Researcher: The target is a DUF1653 domain-containing protein from Eubacteriales: MENLRPEEGGIYHSLSGTVYRYLGMARHCQTGEELLIFQEKETQILQAVTVPYFTKEFQKAGEDPEQGLLYAFLNADSNEEKLILLQQNRSEMTEAVLETVAQSLDYTLDSSDPDRMFLDLEQCLRTKIKYERRRI

The starting design is a 70-residue minibinder: MSRAERRSAFIIGVLRGNIEAAREALRLIDANPEGDEELAARARRKYERNIRELERFLARVERRVAAARQ

Co-folded model of the target and the binder:
């Protein structure tokens, strides 16, 4: 059996950064095609995804939430997307996550308070967006 | 182990795990040639870019760790 299937209860994200939870498999009643059912975290809307599409468009987040969030952040296509991810996931921003984000932005944090760290990184990203992009 | 060292180990672990995941995704794309060729090409370009960026970041973190051990 090829293990190209998501793990039950696993957290996945698309290449565009949208986060999903895998709910289970369904079978298309007319064609017999296997469909993987994901629930979008932000909207609660269900998405039905074929296995080939899953293998190309989705990646498993790390087993713990910190690794999954960091995967999405580090692989975001723009600073705008990074800022959105930071804002949408504020309640899950641990000190370890915030320090990793800071290092990815080459930013030196001067506080160990997560709320201050978050605000400083939010401003750092806003500044980078303002003076985008190409640095020489 | 100091707090700074534990944090660097965490970051390095995250980066190496992400690089490995992206490399595995590339292997799966190549092993599964059926489907939308344009989607596969976009996905390959994205994973290749991500690996390059993650490897640069990993190298930066490793240099920072080495400098701190002086």
């Amino acid at each position: 059996m090829e293990n190209l299937r998501p793990e039950e209860g696993g957290i996945y994200h698309s290449l565009s950064g949208t986060v999903y939870r895998y709910l289970g498999m369904a079978r298309h009643c007319q064609t017999g095609e296997e469909l993987l059912i994901f629930q979008e975290k932000e909207t609660q809307i269900l998405q039905a995804v074929t296995v080939p599409y899953f293998t190309k468009e989705f990646q498993k987040a790390g087993e713990d939430p910190e690794q999954g969030l960091l995967y999405a952040f580090l692989n975001a296509d723009s600073n705008e997307e990074k800022l959105i991810l930071l804002q949408q996931n504020r309640s899950e921003m641990t000190e370890a996550v915030l320090e990793t984000v800071a290092q990815s932005l080459d930013y030196t944090l001067d506080s160990s308070d997560p709320d201050r760290m978050f605000l400083d990184l939010e401003q750092c990203l806003r500044t980078k967006i303002k003076y985008e992009r190409r640095r020489i | 182990m100091s707090r700074a060292e534990r944090r660097s180990a965490f970051i390095i672990g995250v980066l190496r795990g992400n690089i490995e995941a992206a490399r595995e995704a590339l292997r799966l794309i190549d092993a599964n040639p059926e489907g939308d060729e344009e989607l596969a090409a976009r996905a390959r370009r994205k994973y290749e870019r991500n690996i390059r960026e993650l490897e640069r970041f990993l190298a930066r973190v490793e240099r920072r760790v080495a400098a701190a051990r002086q």

Where do they meet?

Modeller: The structures and binding effects here are all predictions, and experiments might show otherwise. The binder lays two helices across a largely helical site. Target Leu70, Tyr71, Leu74 and Ala96 offer hydrophobic surface, Gln67, Asn75 and Gln103 offer hydrogen bonds, and Asp77, Glu95, Glu99 and Asp106 pair with basic binder side chains.

Researcher: Binder Phe57, in the second helix, rests against target Leu74, Gln103 and Ser104. Does F57L gain or lose affinity?

Modeller: It loses a great deal of predicted affinity, and no reliable bound arrangement emerges. Leucine may be too small to cover the surface the ring spans. The start remains our baseline, the design to beat.

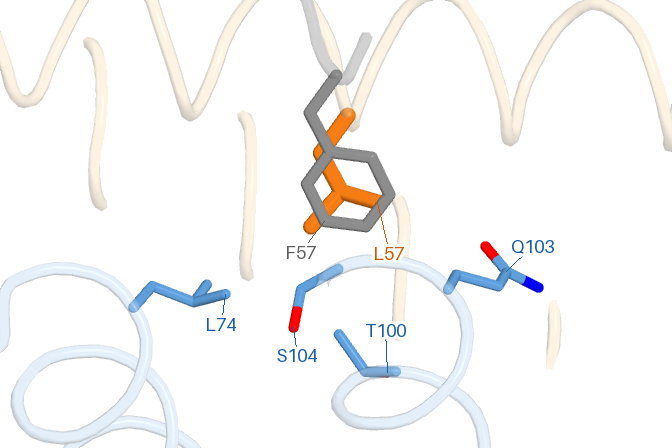
F57L, with the old side chain gray, the new one orange, and target Leu74, Thr100, Gln103 and Ser104 blue. In every panel, a dashed line is a polar contact in that particular model; a bond that most other predictions lack is treated as absent in the text.

Researcher: Binder Asn50 touches and hydrogen-bonds to target Asn75. How do you rate N50D?

Modeller: Beneficial, the predictions say, so it enters the baseline. Asp50 still touches target Asn75 but now meets and hydrogen-bonds to Tyr71, whose hydroxyl plausibly suits a carboxylate. Binder Leu54 also reaches that tyrosine, and binder Arg60 gains a salt bridge to target Asp106, while binder Lys46 loses its bridge to target Asp77.

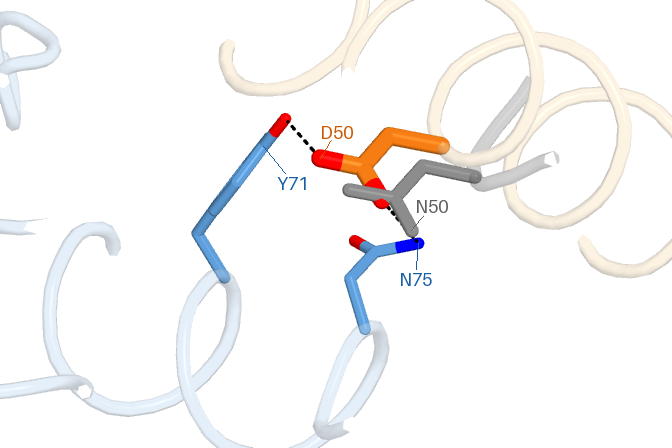
N50D beside target Tyr71 and Asn75.

Researcher: Binder Ala31 only grazes target Met1. Is A31L better, worse or the same?

Modeller: About the same in predicted binding, so it is left out. Leucine finds no lasting partner, suggesting that extra hydrophobic bulk goes unused at this edge.

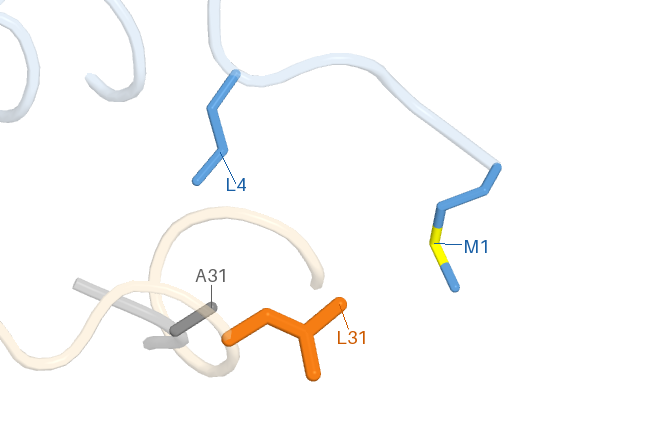
A31L near target Met1 and Leu4.

Researcher: Binder Arg60 bonds to the target's Gln103 backbone and pairs with its Asp106. How does R60Q affect recognition?

Modeller: Modelled recognition is essentially unchanged, and arginine stays. Glutamine holds no steady contact, while the binder's Gly17 backbone gains a hydrogen bond to target Gln67. The arginine's links appear dispensable.

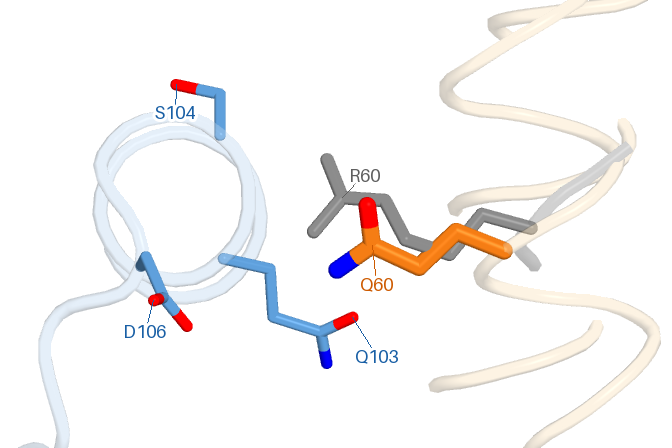
R60Q with target Gln103, Ser104 and Asp106.

Researcher: Binder Ala40 lies against target Lys56, and binder Phe57 against target Leu74, Gln103 and Ser104. Would A40I+F57Y improve the binder?

Modeller: Probably not; it is predicted to be far worse, with no dependable placement. Isoleucine might crowd the lysine, or tyrosine's hydroxyl might fit poorly, but this round cannot separate them.

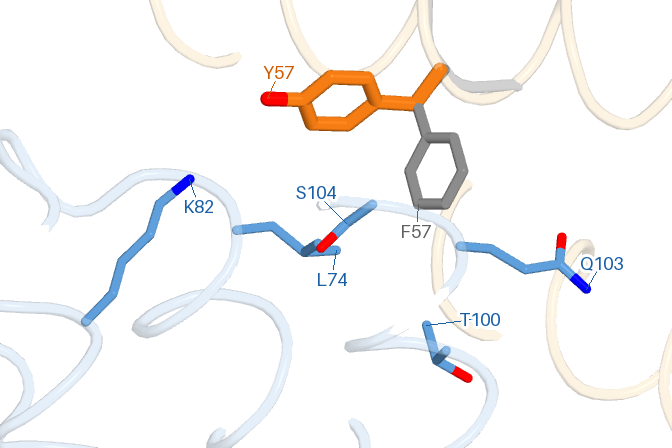
F57Y laid onto the earlier pose, with target Leu74, Thr100, Gln103 and Ser104.

Researcher: Binder Phe10 sits against target Glu66, Leu70 and Ala96, and binder Ala21 against target Gln59. Does F10W+A21S gain or lose affinity?

Modeller: It gains predicted affinity, and both mutations join the baseline. Trp10 keeps the same partners, while Ser21 only brushes target Gln59 and Gln67. Target Gln67 now meets binder Val14 and hydrogen-bonds to binder Asn18. Binder Phe57 adds target Thr100, though binder Ile11 loses target Gln103. The broader indole may fill its patch better, but the mutations arrive together.

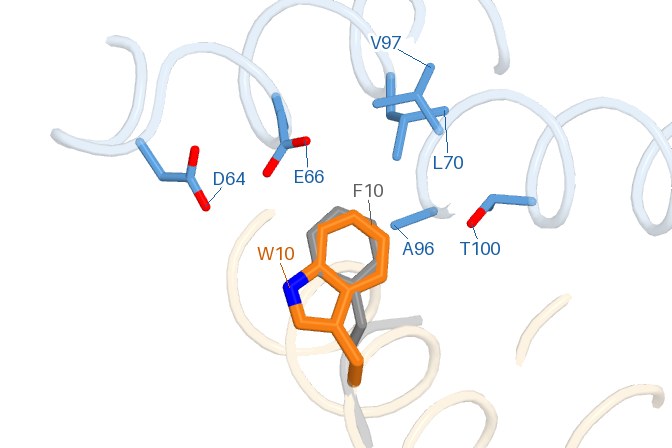
F10W among target Glu66, Leu70, Ala96 and Val97.

Researcher: Binder Asn18 hydrogen-bonds to target Gln67, at both backbone and side chain, and leans on target Tyr71. How do you rate N18Q?

Modeller: Very harmful, by prediction, leaving no trustworthy complex. Glutamine keeps the amide, but its extra methylene probably carries that group past its partners.

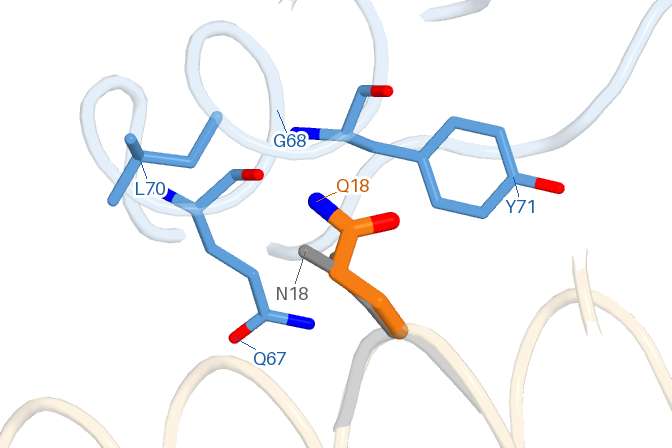
N18Q laid onto the earlier pose, with target Gln67, Leu70 and Tyr71.

Researcher: N18I+R64N replaces that same asparagine and binder Arg64, which hydrogen-bonds to target Gln103. Better, worse or the same?

Modeller: Far worse in predicted binding. Ile18 contacts target Gln67, Leu70 and Tyr71 without the hydrogen bonds, and Asn64 has no stable partner. The binder shifts: its Tyr47 reaches target His13, while its Leu39 leaves target Tyr53 and Lys56. Lost polar anchoring at either mutated position could be responsible.

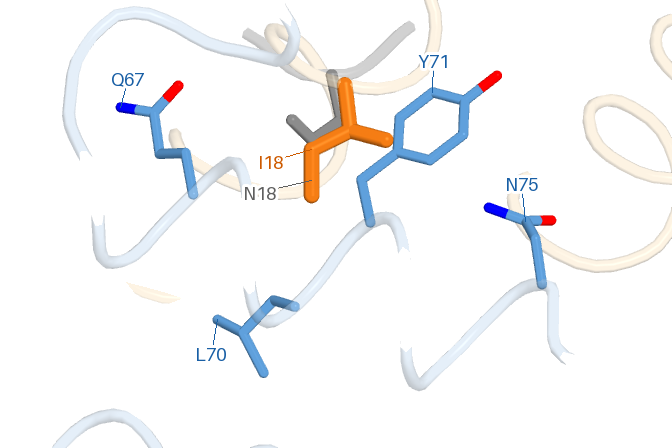
N18I with target Gln67, Leu70, Tyr71 and Asn75.

Researcher: Binder Ala25 has no consistent target contact. What does A25K do to recognition?

Modeller: Predicted recognition looks much the same, so alanine stays. Lysine hydrogen-bonds to the target backbone at Thr55 and Phe58 and lies along its Gln59, but binder Asn32 loses its bond to that threonine. The changes may cancel.

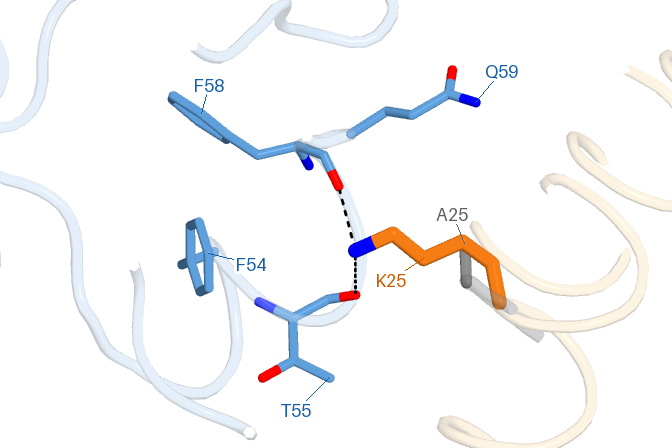
A25K near target Thr55, Phe58 and Gln59.

Researcher: Binder Gly17 just skims target Gln67, and binder Ala25 is still unengaged. Would G17I+A25K help?

Modeller: Probably not; computed binding is far worse, with no convincing docked position. Since A25K alone is neutral, suspicion falls on isoleucine, which may not fit where glycine approaches the target.

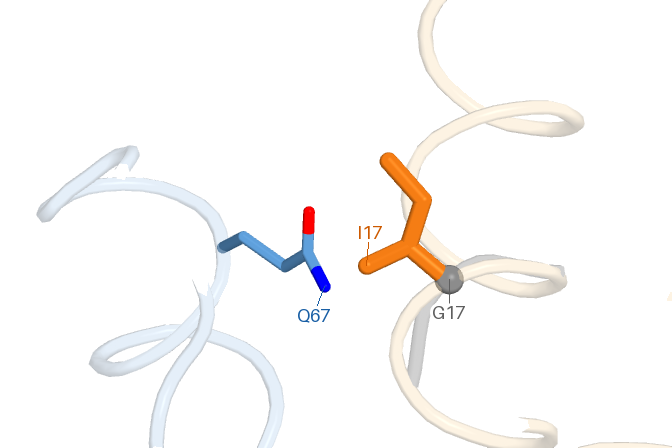
G17I laid onto the earlier pose, beside target Gln67.

Researcher: Binder Glu53 lightly touches target Asn75, and binder Arg60 now bonds to the target backbone at Gln103 and Ser104. Does E53Y+R60Y gain or lose affinity?

Modeller: Predicted affinity falls sharply, and the binder's placement becomes uncertain. R60Q is tolerated on an earlier baseline, so aromatic bulk or the loss of Glu53 may matter more than the arginine's bonds.

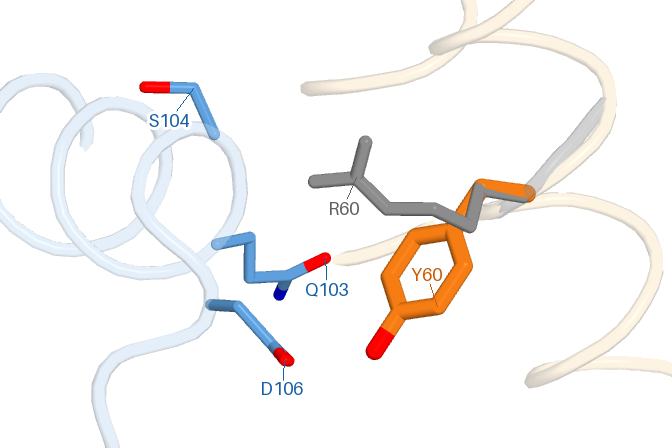
R60Y laid onto the earlier pose, with target Gln103, Ser104 and Asp106.

Researcher: Binder Leu26 makes no sustained contact with the target. How do you rate L26M?

Modeller: Strongly harmful, according to the prediction. Methionine makes none either, so the contacts do not explain it.

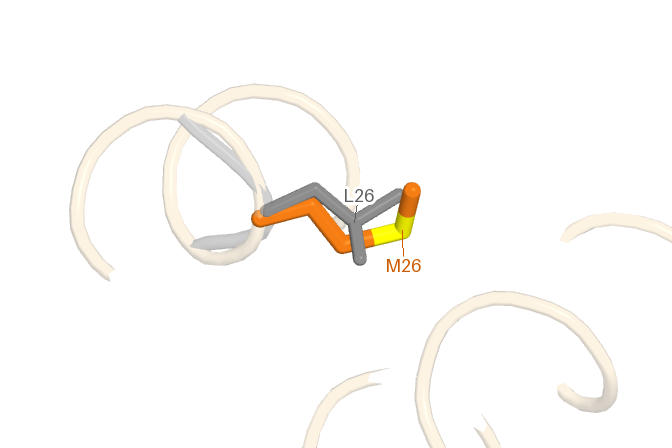
L26M with the old binder laid onto the new pose and no target residue close enough to draw.

Researcher: Binder Tyr47 covers target Leu15 and Gln59, and binder Phe57 covers target Leu74, Thr100, Gln103 and Ser104. Is Y47S+F57Q better, worse or the same?

Modeller: Far worse as modelled, without a credible bound structure. Both rings give way to smaller polar groups, probably sacrificing packing, though neither mutation can be singled out.

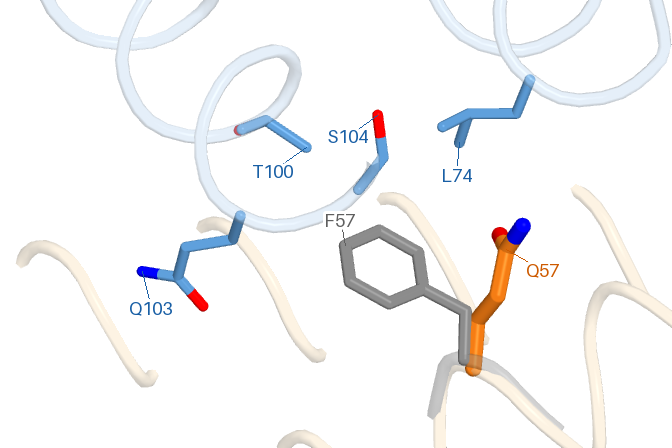
F57Q laid onto the earlier pose, with target Leu74, Thr100, Gln103 and Ser104.

Researcher: With binder Phe57 now touching target Thr100 as well as its original partners, how does F57L affect recognition on this baseline?

Modeller: Predicted recognition suffers badly, again with no settled arrangement. The same result in both backgrounds suggests that hydrophobicity is insufficient without the ring's size and flat shape.

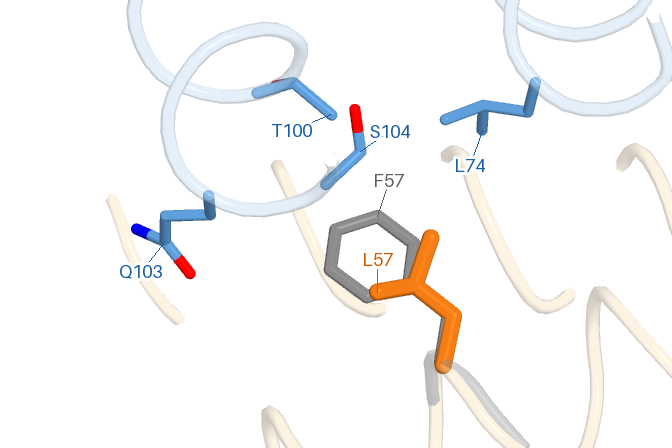
F57L laid onto the earlier pose, with target Leu74, Thr100, Gln103 and Ser104.

Researcher: Binder Trp10 nestles against target Glu66, Leu70 and Ala96, while binder Glu53 grazes target Asn75. Would W10L+E53L improve things?

Modeller: Probably not; it is expected to bind far worse. The binder sits differently, with Leu10 on target Leu15 and Leu53 on target Leu74. Removing a large anchor, adding a competing hydrophobic spot, or both might redirect it.

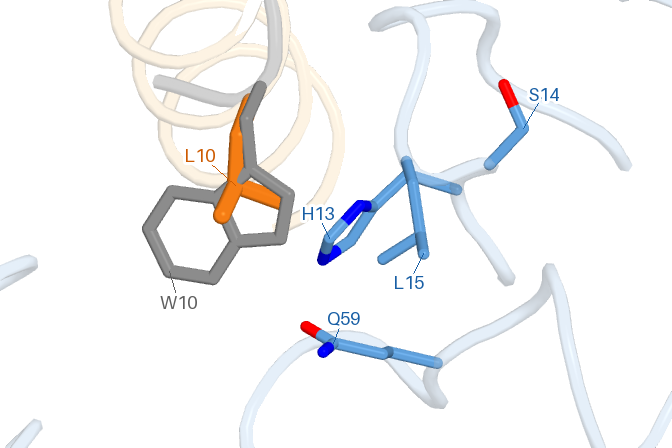
W10L with the old binder laid onto the new pose, near target His13, Leu15 and Gln59.

Researcher: Binder Arg7 runs along target Ala96 and Glu99, forming a salt bridge with the latter. Does R7M gain or lose affinity?

Modeller: It loses heavily in computed affinity, and no clear binding mode remains. Methionine is long but uncharged, so pairing with this acidic patch probably matters.

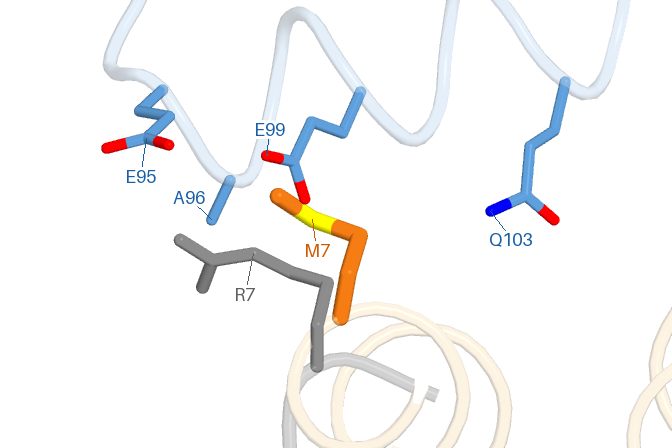
R7M laid onto the earlier pose, with target Glu95, Ala96 and Glu99.

Researcher: Binder Ala22 sits against target Tyr71. How do you rate A22L?

Modeller: Most likely very harmful to binding, with no reliable complex predicted. A methyl group may be all that fits so close to the ring.

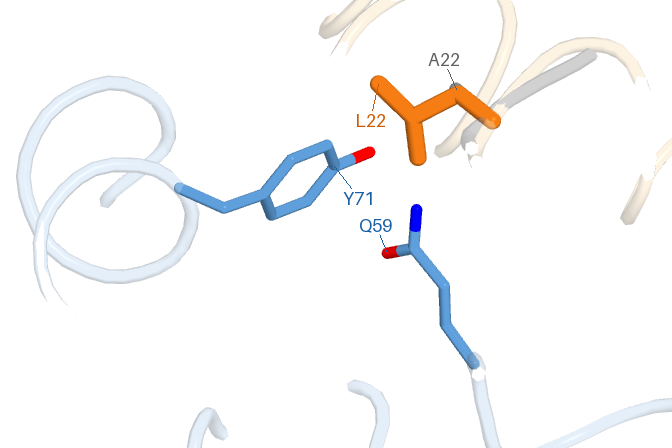
A22L laid onto the earlier pose, with target Gln59 and Tyr71.

Researcher: Binder Ser21 has only glancing contact with target Gln59 and Gln67. Is the reversal S21A better, worse or the same?

Modeller: About the same by prediction, so serine stays. Alanine hydrogen-bonds through its backbone to target Gln59. The serine seems unimportant, which points to F10W as the source of their joint gain.

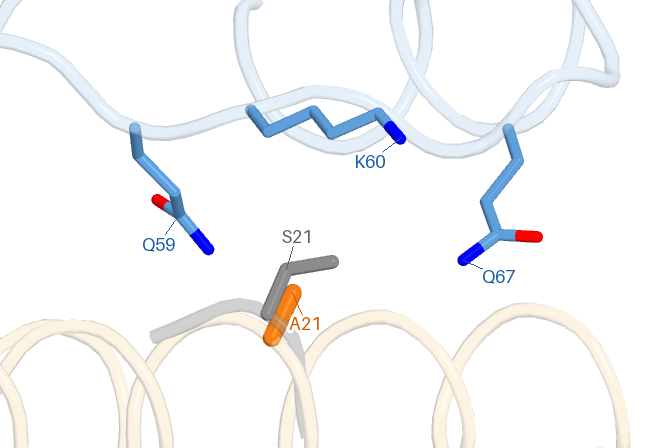
S21A with target Gln59, Lys60 and Gln67.

Researcher: Binder Asn18 hydrogen-bonds to target Gln67, and binder Asp50 to target Tyr71, which both touch. What does N18Y+D50M do to recognition?

Modeller: Modelled recognition suffers severely, and the binder cannot be placed with confidence. Both mutations replace short polar groups with bulkier ones, plausibly disrupting those bonds, but their shares are unknown.

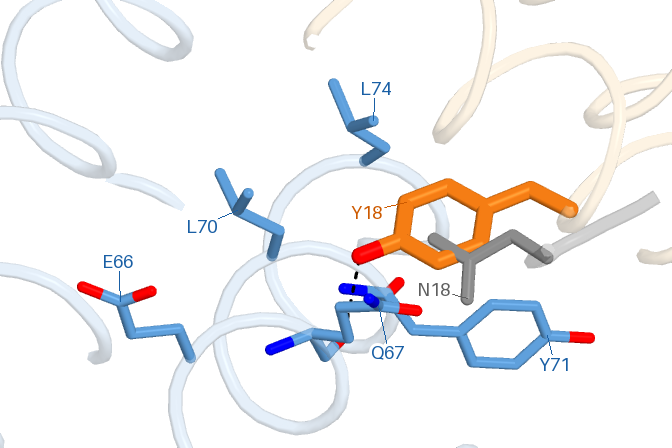
N18Y with target Gln67, Leu70, Tyr71 and Leu74.

Researcher: Which design comes out best overall?

Modeller: F10W+A21S+N50D, predicted to bind far better than the start, with a confidently modelled interface: MSRAERRSAWIIGVLRGNIESAREALRLIDANPEGDEELAARARRKYERDIRELERFLARVERRVAAARQ

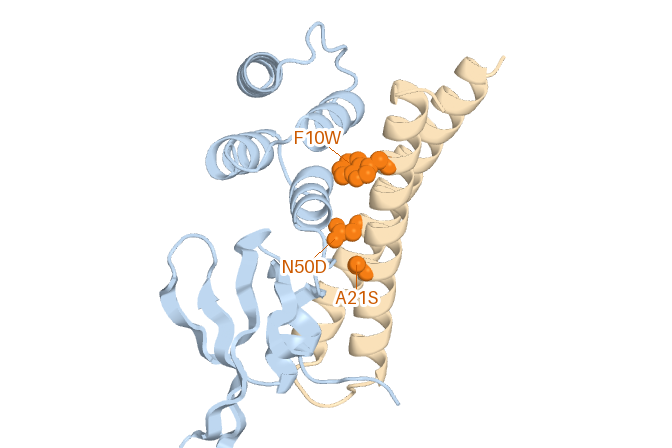
The final complex, with the target pale blue, the binder pale orange and the side chains changed by F10W+A21S+N50D as orange spheres.

Researcher: What does this target want from a binder?

Modeller: The predictions favor large aromatics on its hydrophobic patches: binder Trp10 over target Leu70 and Ala96, and binder Phe57 over target Leu74 and Thr100. They favor short polar side chains nearby, with binder Asn18 bonding to target Gln67 and binder Asp50 to target Tyr71, and a positive charge at binder position 7 facing target Glu99. Binder Tyr47 also supplies packing, though it is never changed alone.

They argue against shrinking the ring at binder position 57, lengthening Asn18, or adding bulk at Ala22 and probably Gly17. Even binder Leu26, without a steady target partner, is best left alone. Binder positions 21, 25, 31 and 60 tolerate the single mutations tried but gain nothing, so extra contacts need not mean stronger predicted binding.